Engineer: The binder covers a patch of loops, strands and helices on a GNAT family acetyltransferase from Butyrivibrio.

The target sequence is: MSEIEILKTGKLLSLRMITREDTDLVVKWRNNPRVRDNFVYREVFTREIHENWLEKSVFTGDVVQMIIMEKNNLRPVGSVYLRYTNEDKTEAEYGIFIGEDDAIGKGYGNETACLTTEYARDELGIKRLILRAFCYNTAAIKSYTKAGFVKYQDLPGVLCSDGQKSDMILMENNL

The starting minibinder, 70 residues long, is: MLTKEEALELLAYIYMETEDWEVVKQLKKKLYNRQKRALEELSESDEEDLKEIEDIDDDEVRRVVKRRRR

Predicted starting complex, target first:
């Protein structure tokens, strides 16, 4: 039986832990071209890829992954995750996607970054968050900047799995 | 034309996004097959790069992942 645990609530959104029951939604979202174009892996995203990620990384505790929900109706609209990058779990990579097209342009990316940063600092004891962002996604970069991320490295000409090259940046938030 | 270095970087990012060696292996095979289809324009150097992509192993990808995660 799946259990719902609300981890954070903000002005617009609530965050809960991901469950296996979210798999069809994640597969749908990751195959939306708008979402897919913000990953280096641009192939068809399968249930098997997601199930392996859950088993090897999320349910082991190496990744903290949450579902982004609209606060008032609890409708899932996307996902956010923290992937630990060191053994003492003081650093993590931040990743997010807003999967529902009608959830774009509502400030959800910025609020998610703020809520997740607070959770990482206050509940998980994380000292540093990092992320990779495609330079063309200026809205995401502005949202990360508002949440306290700053660019620290250019990644020019990153080759993606579809053969396209695109400029990325690394950003960090020291908590 | 895809060099070994470019292929390693891509495969490392794919591992970082998926943490799934089977996905990395499948993409490596796809990259090899794409390059092979362009064979009419291959130079001797490009043929070496094609072979080197086929021979990339998990430890090489893991080393690049480690460097990129700092």
């Amino acid at each position: 039986m799946s259990e719902i645990e609300i981890l954070k609530t903000g002005k617009l959104l609530s965050l809960r832990m991901i469950t296996r029951e979210d798999t069809d939604l994640v597969v749908k979202w990751r195959n939306n071209p708008r979402v897919r174009d913000n990953f280096v892996y641009r192939e068809v995203f399968t249930r098997e890829i997601h199930e392996n990620w859950l088993e090897k990384s999320v349910f082991t505790g190496d990744v903290v992954q949450m579902i982004i929900m609209e606060k008032n109706n609890l409708r899932p609209v996307g996902s956010v995750y923290l992937r630990y990058t060191n053994e003492d779990k003081t650093e993590a990579e931040y990743g997010i996607f807003i999967g529902e097209d009608d959830a774009i342009g509502k400030g959800y990316g910025n609020e998610t970054a703020c809520l997740t940063t607070e959770y990482a600092r206050d509940e998980l004891g994380i000292k540093r968050l990092i992320l990779r962002a495609f330079c063309y996604n200026t809205a995401a970069i502005k949202s990360y900047t508002k949440a306290g991320f700053v660019k620290y490295q250019d990644l020019p000409g990153v080759l993606c799995s579809d053969g396209q090259k695109s400029d990325m940046i690394l950003m960090e938030n020291n908590l | 034309m895809l060099t070994k270095e470019e292929a390693l970087e891509l495969l490392a990012y794919i591992y970082m996004e998926t943490e799934d060696w089977e996905v990395v292996k499948q993409l490596k095979k796809k990259l090899y097959n794409r390059q092979k289809r362009a064979l009419e324009e291959l130079s001797e150097s490009d043929e070496e790069d094609l072979k080197e992509i086929e021979d990339i192993d998990d430890d090489e990808v893991r080393r690049v992942v480690k460097r990129r995660r700092r």

Analyst: That patch includes loop residues F39 to Y41, helical N52 and W53, strand residues R83 and R132, and the stretch from V158 to S161. Residues named this way are the target's unless marked as the binder's, while "position" always refers to the binder. All structures and outcomes here are computed estimates, and none has been measured.

Engineer: The first trial is E to L at position 17. What happens?

Analyst: The glutamate touches F39 and V40, hydrogen bonds to the backbone of V40 and Y41, and forms a salt bridge with R132. Replacing it is predicted to be harmful. No reliable pose emerges, but leucine's inability to make those polar bonds is a likely cause.

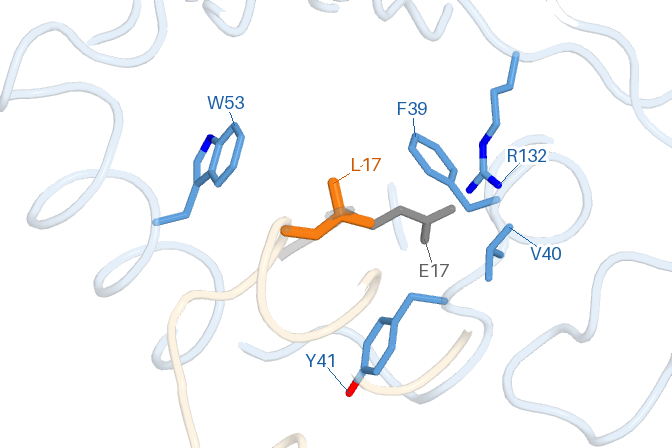
E to L at position 17 near V40, Y41 and R132, with the old side chain gray, the new orange and target residues blue. Here and below, any dashes link polar atoms that lie close in one sampled model; some don't hold up in repeat predictions, and the text doesn't count them.

Engineer: What about Y to F at position 13 with V to N at position 23?

Analyst: The tyrosine rests against V40, R132 and V158, the valine against Y41 and I49. The pair scores far below the start. Its placement is uncertain, and either the missing hydroxyl or the polar asparagine could be responsible.

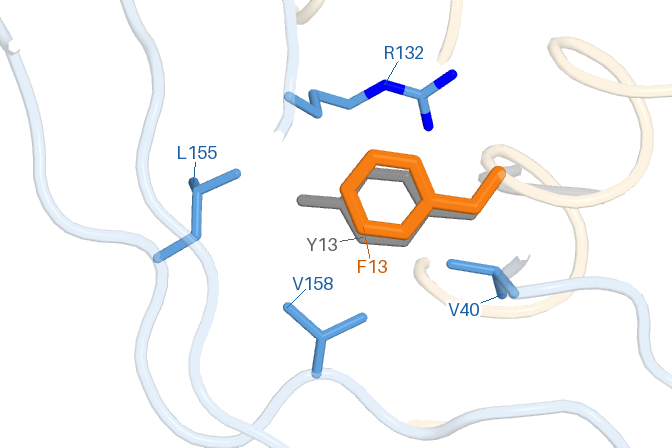
Y to F at position 13, with V40, R132 and V158.

Engineer: And I to E at position 14?

Analyst: This isoleucine, in the binder's first helix, contacts V40 and Y41. Predicted affinity decreases sharply. There is no dependable pose, though a charge probably suits these nonpolar surfaces poorly.

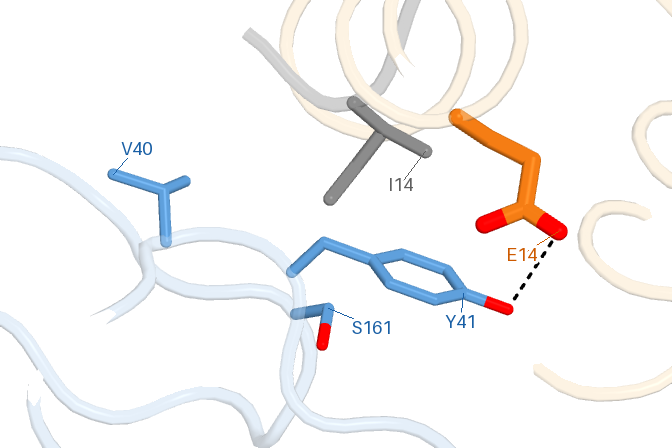
I to E at position 14, beside V40 and Y41.

Engineer: How does L to Q at position 27 fare?

Analyst: The leucine, in the second helix, lies against S161. The variant outperforms the start in silico and becomes the current lead. Glutamine keeps that contact, while binder T18 gains Y41 and binder I14 loses V40. An amide may suit the polar serine better.

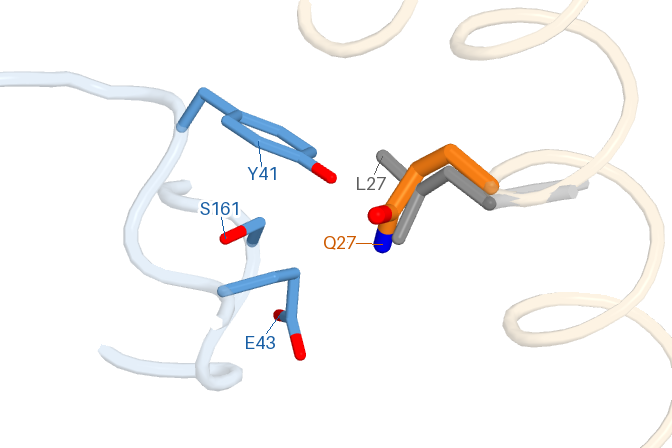
L to Q at position 27, with Y41, E43 and S161.

Engineer: Next is L to V at position 2.

Analyst: That loop leucine only grazes L159. The modelled interface improves, so the replacement is carried forward. Valine settles against L159, perhaps because a shorter side chain fits more easily, and binder Q27 gains a hydrogen bond to the S161 backbone.

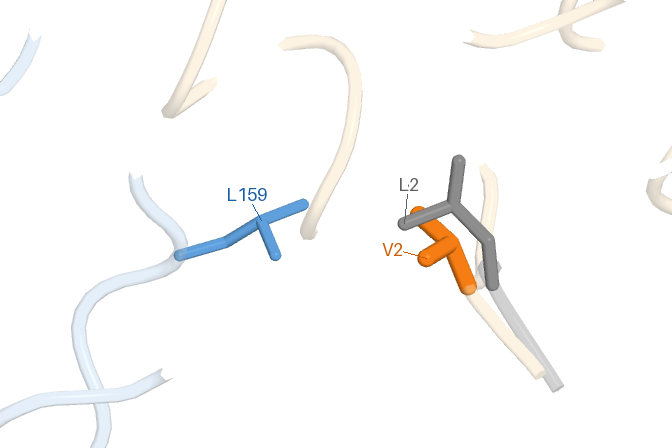
L to V at position 2, beside L159.

Engineer: What of Y to V at position 13 with E to L at position 17?

Analyst: Both original residues engage V40 and R132. This variant scores far below the current lead. Valine retains only V40, leucine makes only glancing contacts, and binder Q27 leaves S161. Losing both links to R132 plausibly matters, though valine's share is not isolated.

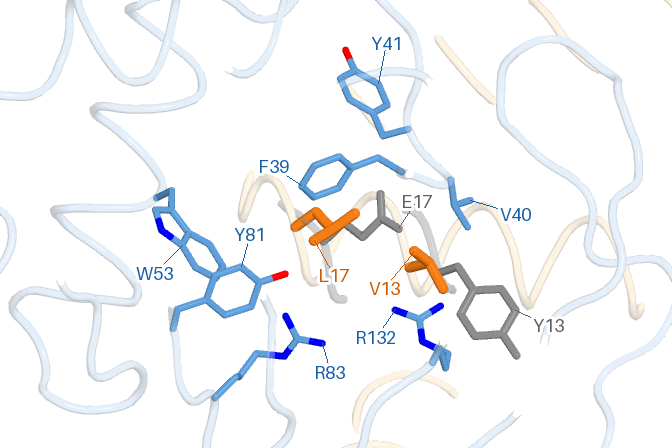
Y to V at position 13 and E to L at position 17, with V40, Y41 and R132.

Engineer: And L to R at position 10?

Analyst: The leucine lies along L159, C160 and S161. The replacement is predicted to be very harmful. The binder cannot be placed confidently, but a long, charged side chain probably disrupts that packing.

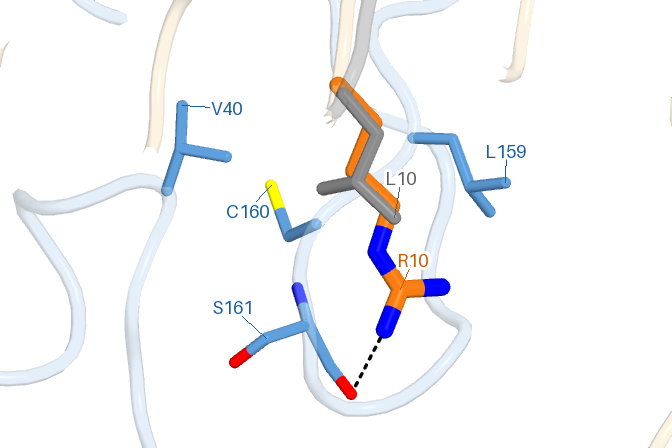
L to R at position 10, with L159, C160 and S161.

Engineer: What about D to G at position 20 with R to L at position 69?

Analyst: The aspartate hydrogen bonds to N52, and the arginine touches T85 near the similarly charged R83. Together the replacements underperform in silico. Leucine reaches T85, E93 and I130, while glycine hardly meets N52. The lost bond or a looser binder loop may outweigh the added packing, but the effects are not separated.

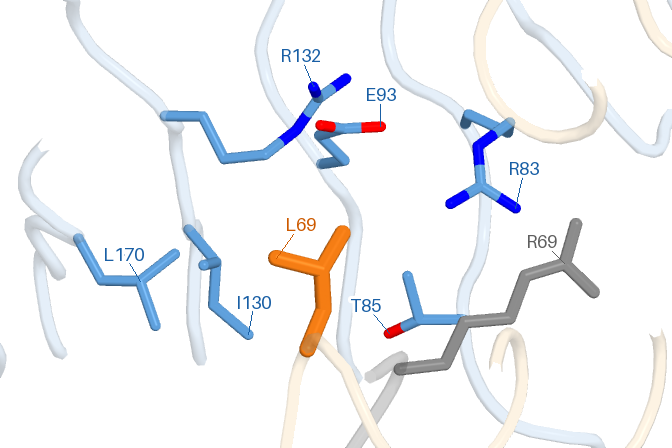
R to L at position 69, with T85, E93 and I130.

Engineer: How about I to R at position 14?

Analyst: In the current lead, the isoleucine touches Y41. Predicted affinity decreases steeply, with no trustworthy pose. Since both charges fare badly here, the site probably needs a nonpolar residue.

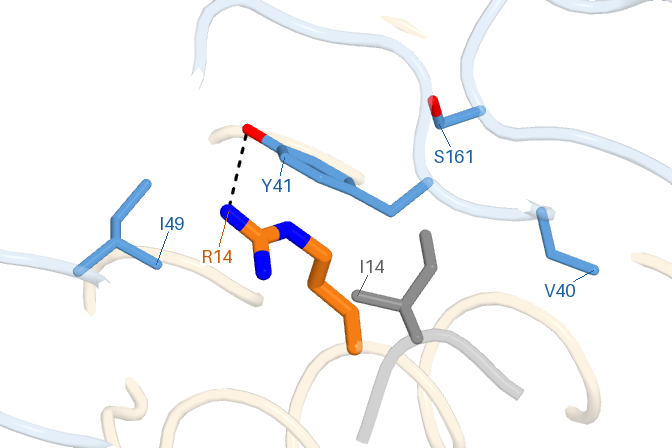
I to R at position 14, with V40, Y41 and I49.

Engineer: Then M to E at position 16 with V to A at position 23?

Analyst: The methionine brushes W53, R83, E93 and R132, and the valine contacts Y41 and I49. The modelled interface deteriorates. Glutamate meets R83, alanine keeps only Y41, and binder D20 loses its bond to N52. Reduced packing at I49 could contribute, although either replacement may be at fault.

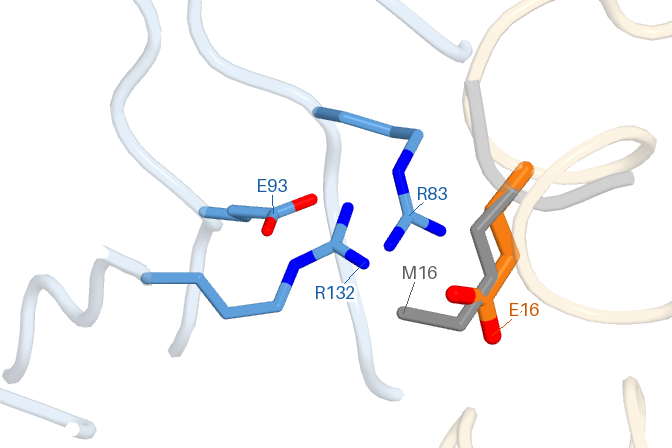
M to E at position 16, with R83, E93 and R132.

Engineer: What does R to V at position 69 do?

Analyst: The arginine, in the fourth helix, sits on T85 near R83. The replacement is predicted to be harmless but no better, so the current lead stays. Valine keeps T85 and binder E19 gains a salt bridge with R83, possibly offset by binder Q27 losing S161.

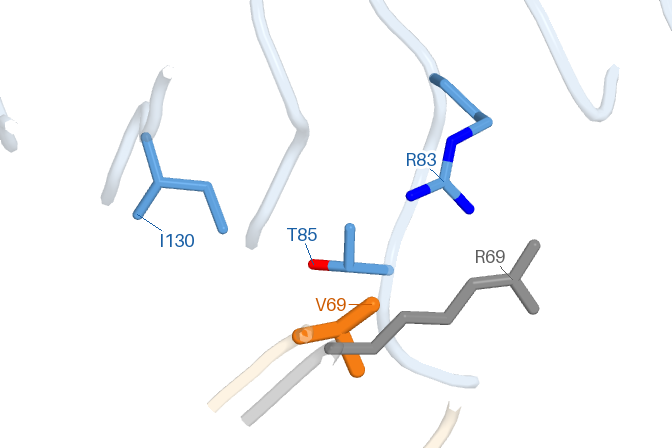
R to V at position 69, with R83, T85 and I130.

Engineer: And Y to R at position 13?

Analyst: The ring contacts V40, R132 and V158. Arginine scores below the current lead. It pairs with E93 but loses V158 and brings positive charge near R83 and R132, while binder E17 loses its salt bridge. Repulsion and lost packing likely outweigh the new pairing.

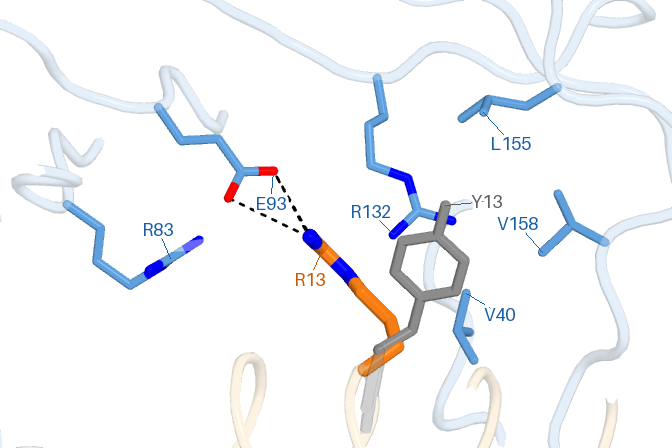
Y to R at position 13, with R83, E93, R132 and V158.

Engineer: What about I to V at position 14 with S to G at position 43?

Analyst: The isoleucine leans on Y41, and the loop serine has no stable target contact. Predicted affinity increases greatly, and both replacements enter the current lead. Valine still touches Y41, glycine makes no lasting contact, and binder E19 gains a salt bridge with R83. These contacts do not readily explain so large a gain, and neither replacement can be credited alone.

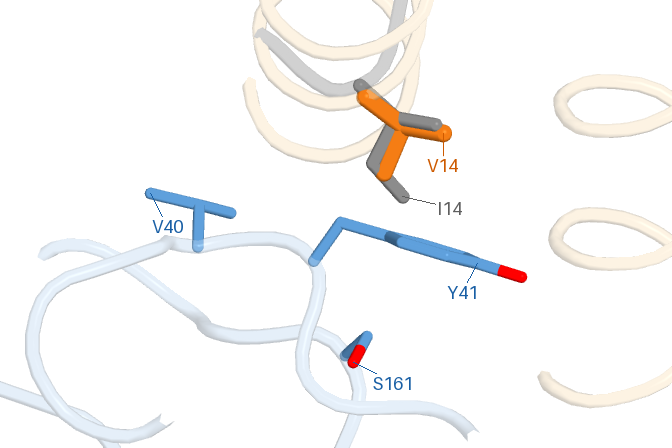
I to V at position 14, with V40, Y41 and S161.

Engineer: How does E to V at position 17 fare?

Analyst: The glutamate still bonds to R132 and the backbone of V40 and Y41. The modelled interface deteriorates badly. Valine touches only Y41, and binder Y13 loses V158. As with leucine, the missing carboxylate is the likely reason.

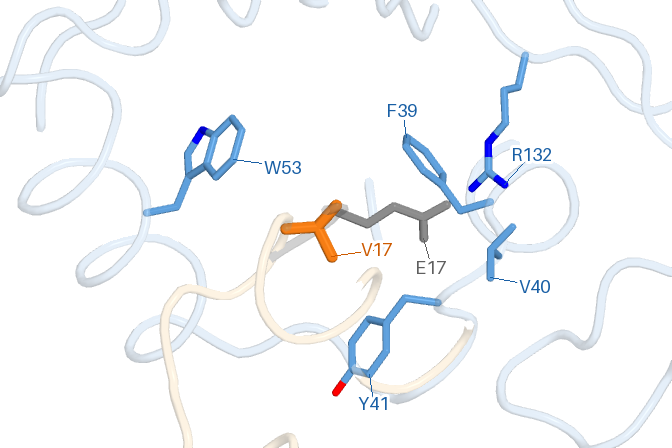
E to V at position 17, with V40, Y41 and R132.

Engineer: And R to Y at position 69?

Analyst: The arginine now rests against both R83 and T85. Tyrosine scores about level and is not kept. It contacts T85, E93, I130, R132 and L170 and hydrogen bonds to E93 and R132. Why this broader contact brings no gain is unclear.

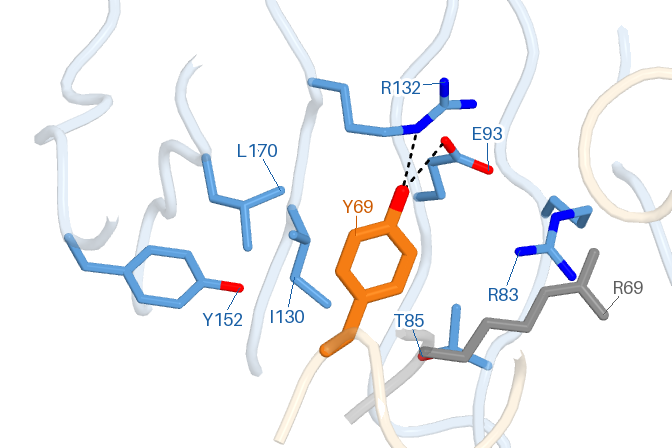
R to Y at position 69, with T85, E93, I130 and R132.

Engineer: What about D to V at position 20?

Analyst: The loop aspartate touches N52 and hydrogen bonds to it. Valine underperforms severely in silico. It stays against N52 without the bond, while binder E17 loses packing with F39 and V40, and binder Y13 with V158. The aspartate may help seat the neighbouring helix, which would also fit the glycine trial.

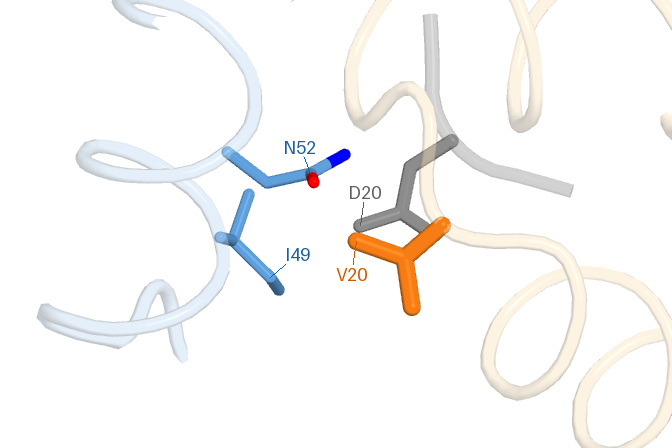
D to V at position 20, with I49 and N52.

Engineer: Which design ranks highest overall?

Analyst: It combines L to V at position 2, I to V at position 14, L to Q at position 27 and S to G at position 43. It scores far above the start, with a confidently predicted interface.

Its sequence is: MVTKEEALELLAYVYMETEDWEVVKQQKKKLYNRQKRALEELGESDEEDLKEIEDIDDDEVRRVVKRRRR

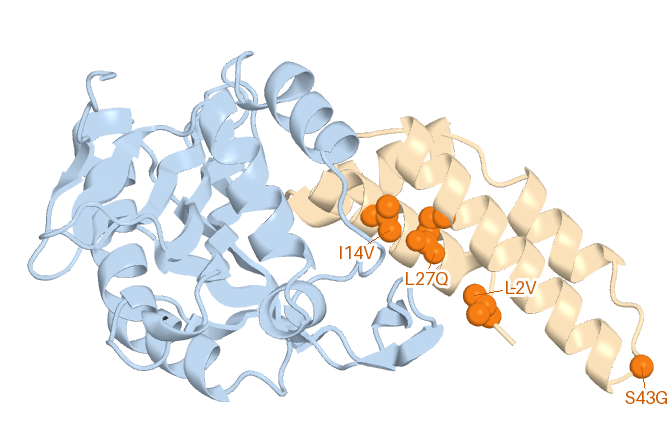
The final complex, with the target pale blue, the binder pale orange and side chains that differ from the start as orange spheres.

Engineer: So what does this target want from a binder?

Analyst: The predictions favor an interface built around the binder's first helix: leucine at position 10 against L159 to S161, tyrosine at 13 against V40, R132 and V158, a compact nonpolar residue at 14 against Y41, and glutamate at 17 bonding to R132 and the target's loop backbone. Around these, they favor aspartate at 20 for N52, valine at 2 for L159 and glutamine at 27 for S161. Support for valine at 14 and 23 and glycine at 43 comes only from paired replacements.

They disfavor arginine at positions 10 and 13, either charge at 14, and nonpolar substitutes for the acids at 17 and 20. Position 69 tolerates varied side chains, but extra contacts there bring no predicted benefit.